Side-chain replacements in a nanobody against a Pseudomonas DUF5615 domain-containing protein

Target, the DUF5615 domain-containing protein: MSYRFLIDECLSPKLVRMAHLSGHQATSVRDRGWCGLPDREIIRRTIEGEFTLVTNNSVDFRGTNPPGPGGLFAFEELHAGLLCLNTDQIVMPLEIQTAAFACVLNRLPRDLVNRVLEITAHGDGSHTLVEYELPKN

Starting nanobody, numbered sequentially rather than by an antibody scheme: QVQLQESGGGLVQPGGSLRLSCAASGFTFGLSEDSWVRQAPGEGREWVSSIFEELGLIYYADSVKGRFTIARDNVKNTLYLLMDSLKSDDTAVYYCARQDFSSRSESWGQGTQVTVSS

In silico complex, binder last:
């Protein structure tokens, strides 16, 4: 299975290389020159490009109480998926981003059409993975 | 499908050093994570260190930082763990593992015993 990832501007560009080395297509908000655009514009470009968006800014995109309404993806009738990298730490350094994304690359479903895949990196080194529909049907 | 074999374990006094080796029978042509994981008697597995050679990234568990060094020799297709300043708490069976992200396959060695005893 091959995905088309769009790596959000706050994540390391090394995640683009990880995706490529794992057999996927990938680009970043930085590489496309889209840094600083409003989130609604990032969504529009994500949808038009058929990208799976990878973000650590989860609340803006999937909302506060998933799988409930409230995030920008909740208003999209069709999308190629949202991949949220979360941590219960204050910051997400490269080590945490790398471990979380590696775990996801190993457990990608067949596709993420109208789905969210969330991974949470915990302080003890464990990961929690949750997958759900958004918008909820 | 890669086969992995550890060696270099043994009995050592506290403060001593050991070098573990993990020989691989094949190559990975995409992203891989090579790791050392240890298991003490009656305990679960504890991650020790990983290297993402293709990314130039190396990570260590806090319990071993500054004492252990992971390295990969691509010519010999061998992963190493250089263990310095060994403590009794480091006593465990040490396993090497390789995760190949292109094939989504995981390979493990059979383990090598490290015993740190005064």
């Amino acid at each position: 299975m091959s995905y088309r990832f769009l790596i959000d501007e706050c994540l390391s560009p090394k995640l683009v290389r990880m995706a490529h080395l794992s057999g996927h297509q990938a680009t970043s908000v930085r590489d496309r020159g889209w840094c600083g655009l409003p989130d609604r514009e990032i969504i529009r470009r994500t949808i038009e490009g058929e990208f799976t968006l990878v973000t650590n800014n989860s609340v803006d995109f999937r909302g506060t109480n998933p799988p409930g309404p409230g995030g920008l993806f909740a208003f999209e009738e069709l999308h190629a998926g949202l991949l949220c990298l979360n941590t219960d730490q204050i910051v997400m350094p490269l080590e945490i981003q790398t471990a979380a994304f590696a775990c996801v690359l190993n457990r990608l479903p067949r596709d993420l059409v109208n789905r969210v895949l969330e991974i949470t990196a915990h302080g003890d080194g464990s990961h929690t993975l949750v997958e759900y529909e958004l918008p909820k049907n | 499908q890669v086969q992995l074999q550890e060696s270099g374990g043994g009995l050592v006094q506290p403060g001593g050093s050991l070098r573990l080796s993990c020989a691989a029978s094949g190559f990975t042509f995409g992203l891989s994570e090579d790791s050392w994981v240890r298991q003490a008697p009656g305990e679960g597995r504890e991650w020790v260190s990983s290297i993402f050679e293709e990314l130039g990234l190396i990570y260590y568990a806090d319990s071993v930082k500054g004492r252990f060094t992971i390295a990969r020799d691509n010519v010999k297709n061998t992963l190493y763990l250089l263990m310095d300043s060994l403590k009794s708490d480091d006593t465990a069976v040490y396993y090497c593992a390789r995760q190949d992200f292109s094939s989504r396959s995981e390979s493990w060695g059979q383990g090598t015993q490290v015993t740190v005893s005064s």

All structures and binding outcomes here are computed predictions, not measurements.

1. G30→K probably impairs binding severely. In the starting design, G30 of CDR1 only grazes target L21, and the mutant has no reliably modelled pose. A long, charged side chain may not fit here, or the loop may need glycine's flexibility.

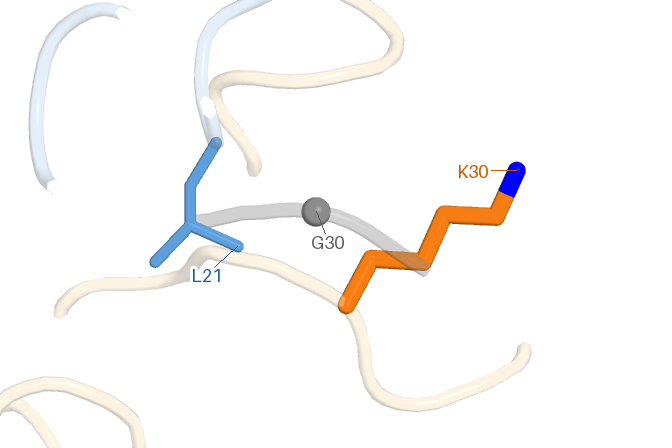
G30→K overlaid on the earlier pose near target L21, with the old side chain gray, the new one orange and the target blue. Each close-up shows one of several predicted models, with close polar atoms joined by dashes; the text goes by what most predictions agree on, which may be fewer bonds.

2. With F101→G in place, the binder is predicted to fall far behind the starting design, which is still the current lead. The CDR3 phenylalanine rests against target A102 and N106. Glycine removes that ring, presumably leaving a gap, and no dependable pose emerges.

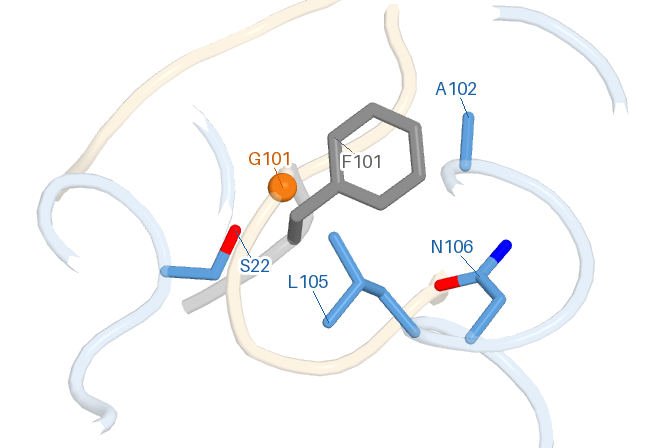
F101→G on the earlier pose, with target S22, A102, L105 and N106.

3. If the binder acquires L55→D and R104→T, the complex is expected to be much less stable. Binder L55 lies against target R17 and M18, while binder R104 contacts target N106 and hydrogen-bonds to the backbone of target L108. Aspartate puts charge into a hydrophobic contact and threonine lacks arginine's reach, so either could be responsible. The mutant cannot be placed with confidence.

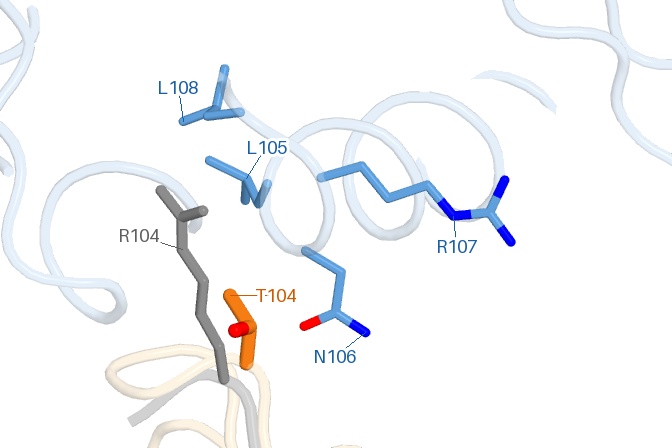
R104→T on the earlier pose, with target L105, N106, R107 and L108.

4. The binder bearing L55→W and F101→N underperforms the current lead in the prediction. Tryptophan may crowd the leucine's spot on target R17 and M18, and asparagine offers target A102 little nonpolar surface. Without a trustworthy pose, both explanations remain inferences.

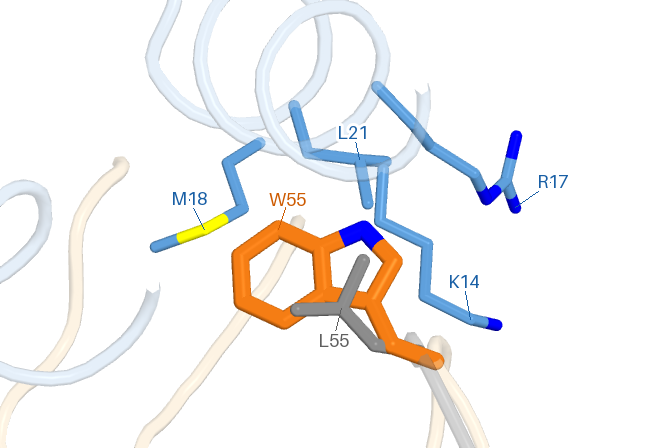
L55→W on the earlier pose, with target K14, R17, M18 and L21.

5. For F52→Y, predicted affinity goes up. The CDR2 phenylalanine contacts target T98 and A102, whereas tyrosine keeps only T98, so the contacts do not explain the gain. Possibly a ring with a polar tip suits this partly polar helix face. This mutant becomes the current lead.

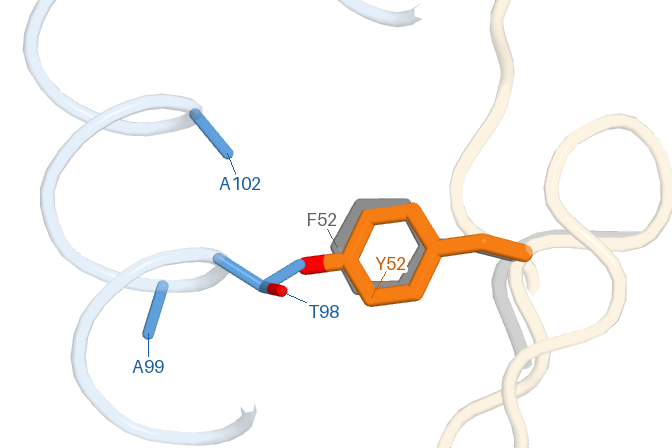
F52→Y beside target T98, A99 and A102.

6. Together, S32→I, I58→T and S102→V probably improve binding. Binder positions 32 and 58 have no consistent target contact before or after. Binder 102 trades a hydrogen bond to the backbone of target L21 for packing against target S22. That trade is a plausible cause, although no mutant isolates it. All three replacements carry forward.

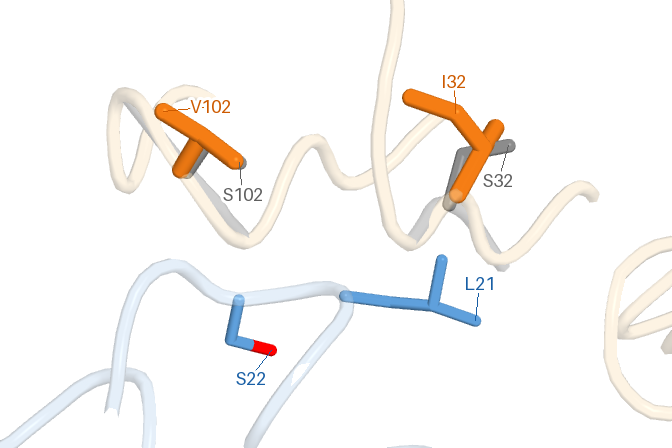
S102→V and S32→I, with target L21 and S22.

7. With E54→V and L55→Y in place, the modelled binder appears far weaker than the current lead. Binder E54 and L55 make backbone hydrogen bonds with target R17 and K14, respectively, and E54 also leans on target L21. A branched valine or bulky tyrosine could distort this CDR2 turn, but the new pose is too uncertain to tell.

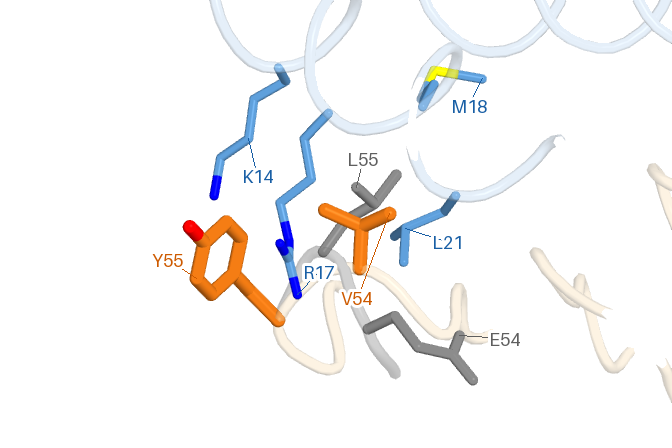
E54→V and L55→Y on the earlier pose, with target K14, R17, M18 and L21.

8. Given F101→M, the complex is predicted to be much less stable. Methionine still meets target A102 but loses the phenylalanine's contact with target N106. Hydrophobicity alone seems insufficient: a flat, rigid phenyl ring probably covers this stretch of helix better than a flexible chain.

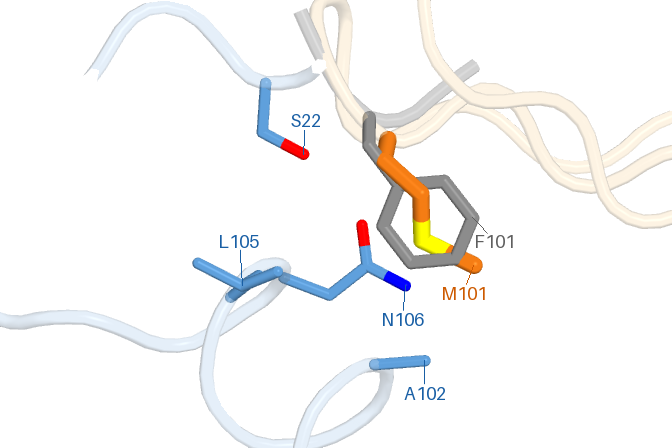
F101→M with target S22, A102, L105 and N106.

9. The binder bearing E54→R, L57→Y and Y59→F is computed to do far worse than the current lead. These replacements reverse a charge near target R17, enlarge the side chain on target L94, and remove the hydroxyl available to hydrogen-bond with target T98. Any of them could hurt, and no convincing pose is available to distinguish them.

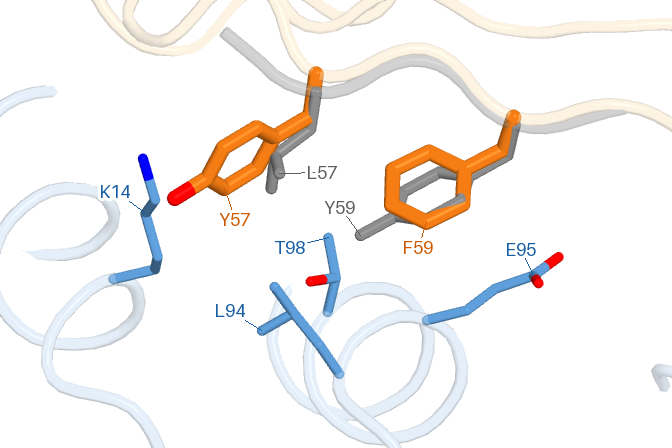
L57→Y and Y59→F on the earlier pose, with target K14, L94, E95 and T98.

10. For G30→L with Y59→F, predicted affinity drops sharply. Binder F59 keeps the packing on target E95 and T98 and adds L94, but the hydrogen bond to T98 disappears. Binder L30 only brushes target L21, as glycine does, while neighbouring binder L31 loses its backbone-to-backbone bond with that residue. Either lost bond could account for the drop.

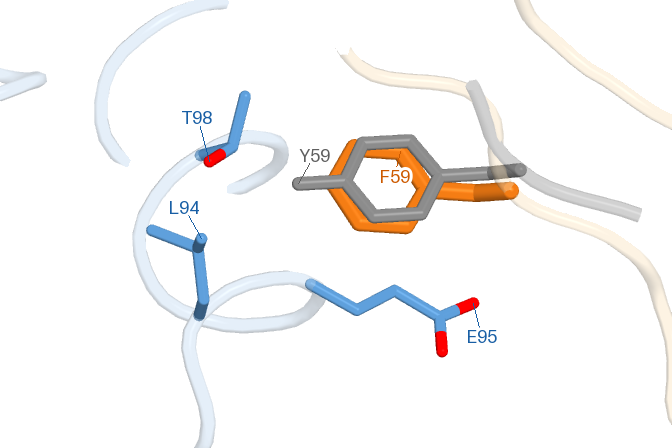
Y59→F with target L94, E95 and T98.

11. L57→Y plus F101→N probably weakens binding greatly. In the current lead, L57 sits on target L94 and F101 spans target A102 and N106, but the mutant has no well-defined pose. Losing the phenyl ring could be enough, judging by mutants 2 and 8, so this says little about tyrosine at 57.

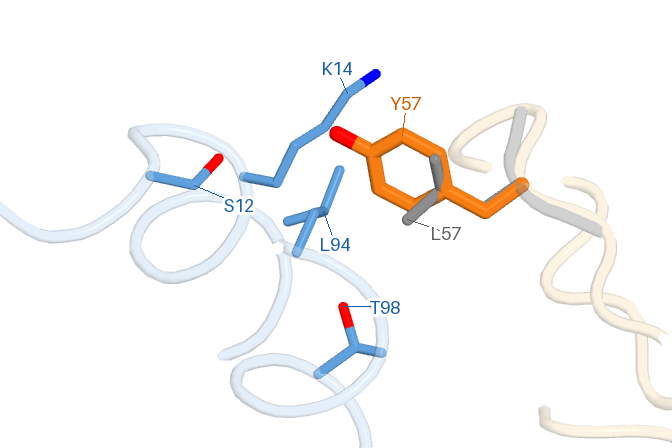
L57→Y on the earlier pose, with target S12, K14, L94 and T98.

12. With I32→S and D100→E in place, the binder is predicted to outbind the current lead. Binder position 32 returns to serine, still without a lasting contact. Binder E100 lightly touches target N106, where aspartate has no steady partner, and binder F101 gains packing against target S22 and L105. CDR3 may be seating better, though neither replacement can be credited alone. Both are kept.

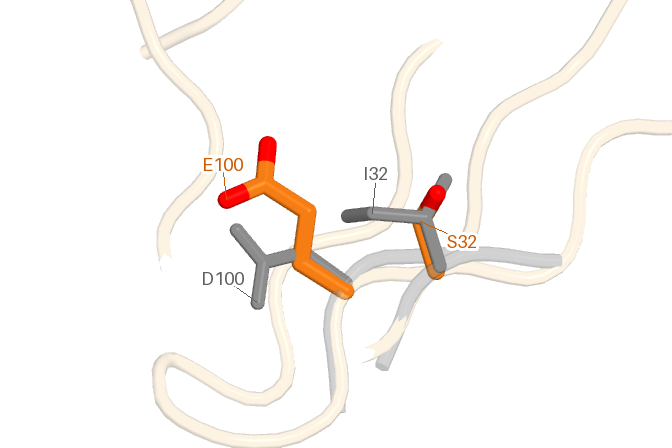
D100→E and I32→S, with no target residue near enough to draw.

13. Should the binder acquire L31→S, L55→Y and Y59→H, the complex is expected to lose much of its stability. Binder L31 normally covers target M18 and L21, and serine would give up most of that hydrophobic contact. Tyrosine may crowd target R17 and M18, while histidine may fall short of target T98. The modelling settles on no pose that could confirm this.

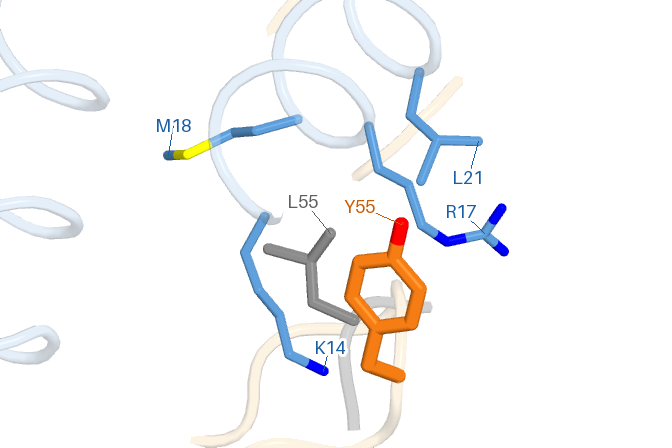
L55→Y on the earlier pose, with target K14, R17, M18 and L21.

14. The binder bearing L55→M, L57→K and F101→Y trails the current lead badly in the prediction. Methionine changes the shape presented to target R17 and M18, and lysine brings positive charge next to target K14. Tyrosine adds a hydroxyl to a ring already surrounded by target S22, A102, L105 and N106. Repulsion and crowding are both plausible, but the mutant's placement is unresolved.

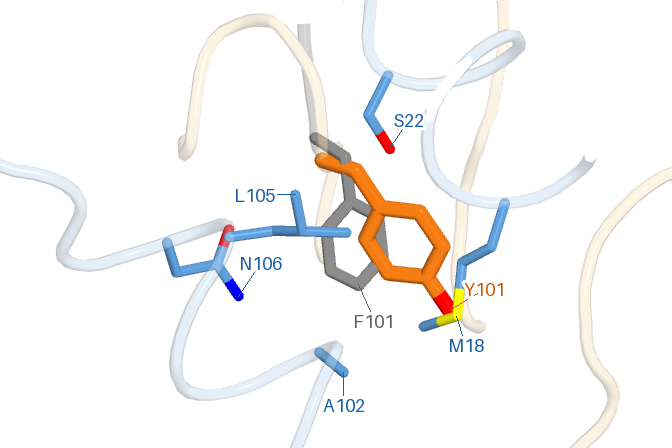
F101→Y on the earlier pose, with target M18, S22, A102, L105 and N106.

15. Y52→W, T58→S and E100→R together probably impair binding heavily. Tryptophan may be too large for the tyrosine's place on target T98, and arginine reverses the charge near target N106. Binder T58 has no regular target contact, but with three changes and no credible pose, it cannot be ruled out.

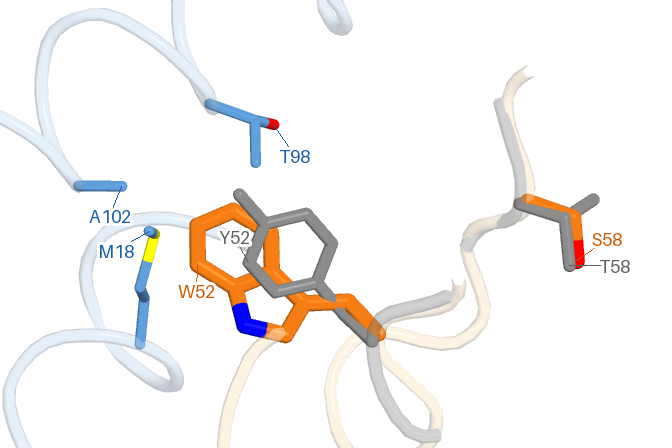
Y52→W and T58→S on the earlier pose, with target M18, T98 and A102.

16. With R104→K in place, the binder is predicted to fall far short of the current lead. Arginine packs against target N106 and L108 and hydrogen-bonds to the L108 backbone. Lysine loses the bond and merely skims target L105, N106 and L108. Since the charge is unchanged, the reach and flat, hydrogen-donating guanidinium group of arginine seem to be what count.

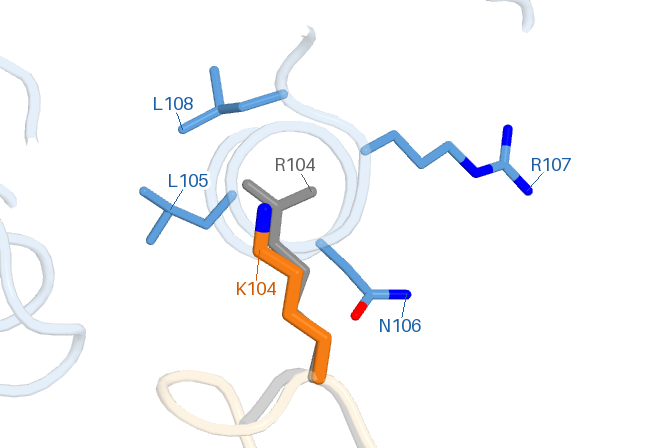
R104→K with target L105, N106, R107 and L108.

17. Assuming the binder acquires E54→D, the modelled complex becomes much less stable. Both residues are acidic and both make the backbone hydrogen bond with target R17, so the contacts leave this loss unexplained. The shorter side chain might shift the charge or alter the loop's preferred shape.

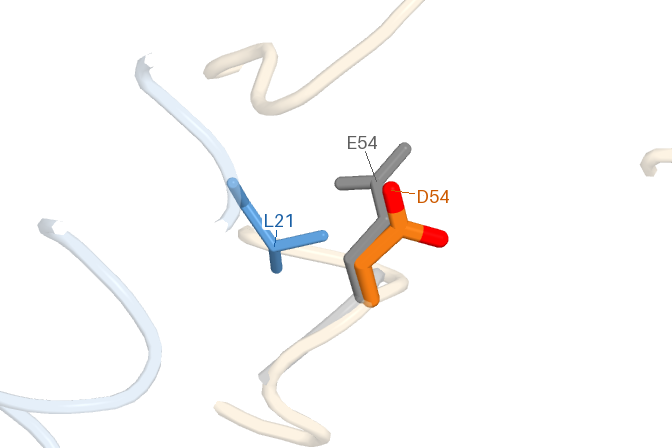
E54→D beside target L21.

The best design overall is mutant 12, which is predicted to bind far better than the start and differs from it by F52→Y, I58→T, D100→E and S102→V.

Final nanobody: QVQLQESGGGLVQPGGSLRLSCAASGFTFGLSEDSWVRQAPGEGREWVSSIYEELGLTYYADSVKGRFTIARDNVKNTLYLLMDSLKSDDTAVYYCARQEFVSRSESWGQGTQVTVSS

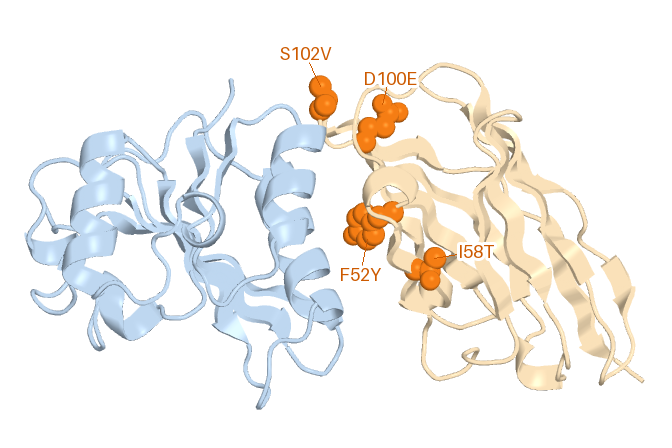
The final complex, with the target pale blue, the binder pale orange and side chains that differ from the start as orange spheres.

Against this largely helical site, the predictions favor closely fitted hydrophobic side chains supported by hydrogen bonds. In CDR3, they favor phenylalanine at 101, lying across target S22, A102, L105 and N106, and arginine at 104, reaching the backbone of target L108. Binder Q99 also hydrogen-bonds to target N106, though it is never varied. Binder E100 and V102 belong to favorable combinations, without being tested separately.

In CDR2, single replacements support tyrosine at 52, against target T98, and glutamate at 54, by target R17. The favored design also keeps leucines at 31, 55 and 57, which between them cover target K14, R17, M18, L21 and L94, and tyrosine at 59 for its bond to target T98. The evidence for those four positions comes from contacts and combined replacements only.

The predictions argue against lysine in place of binder G30 and, less directly, against added bulk or charge at binder 55 and 57. They also discourage assuming that a similar side chain will do: F101→M, R104→K and E54→D each carry a large predicted cost on their own.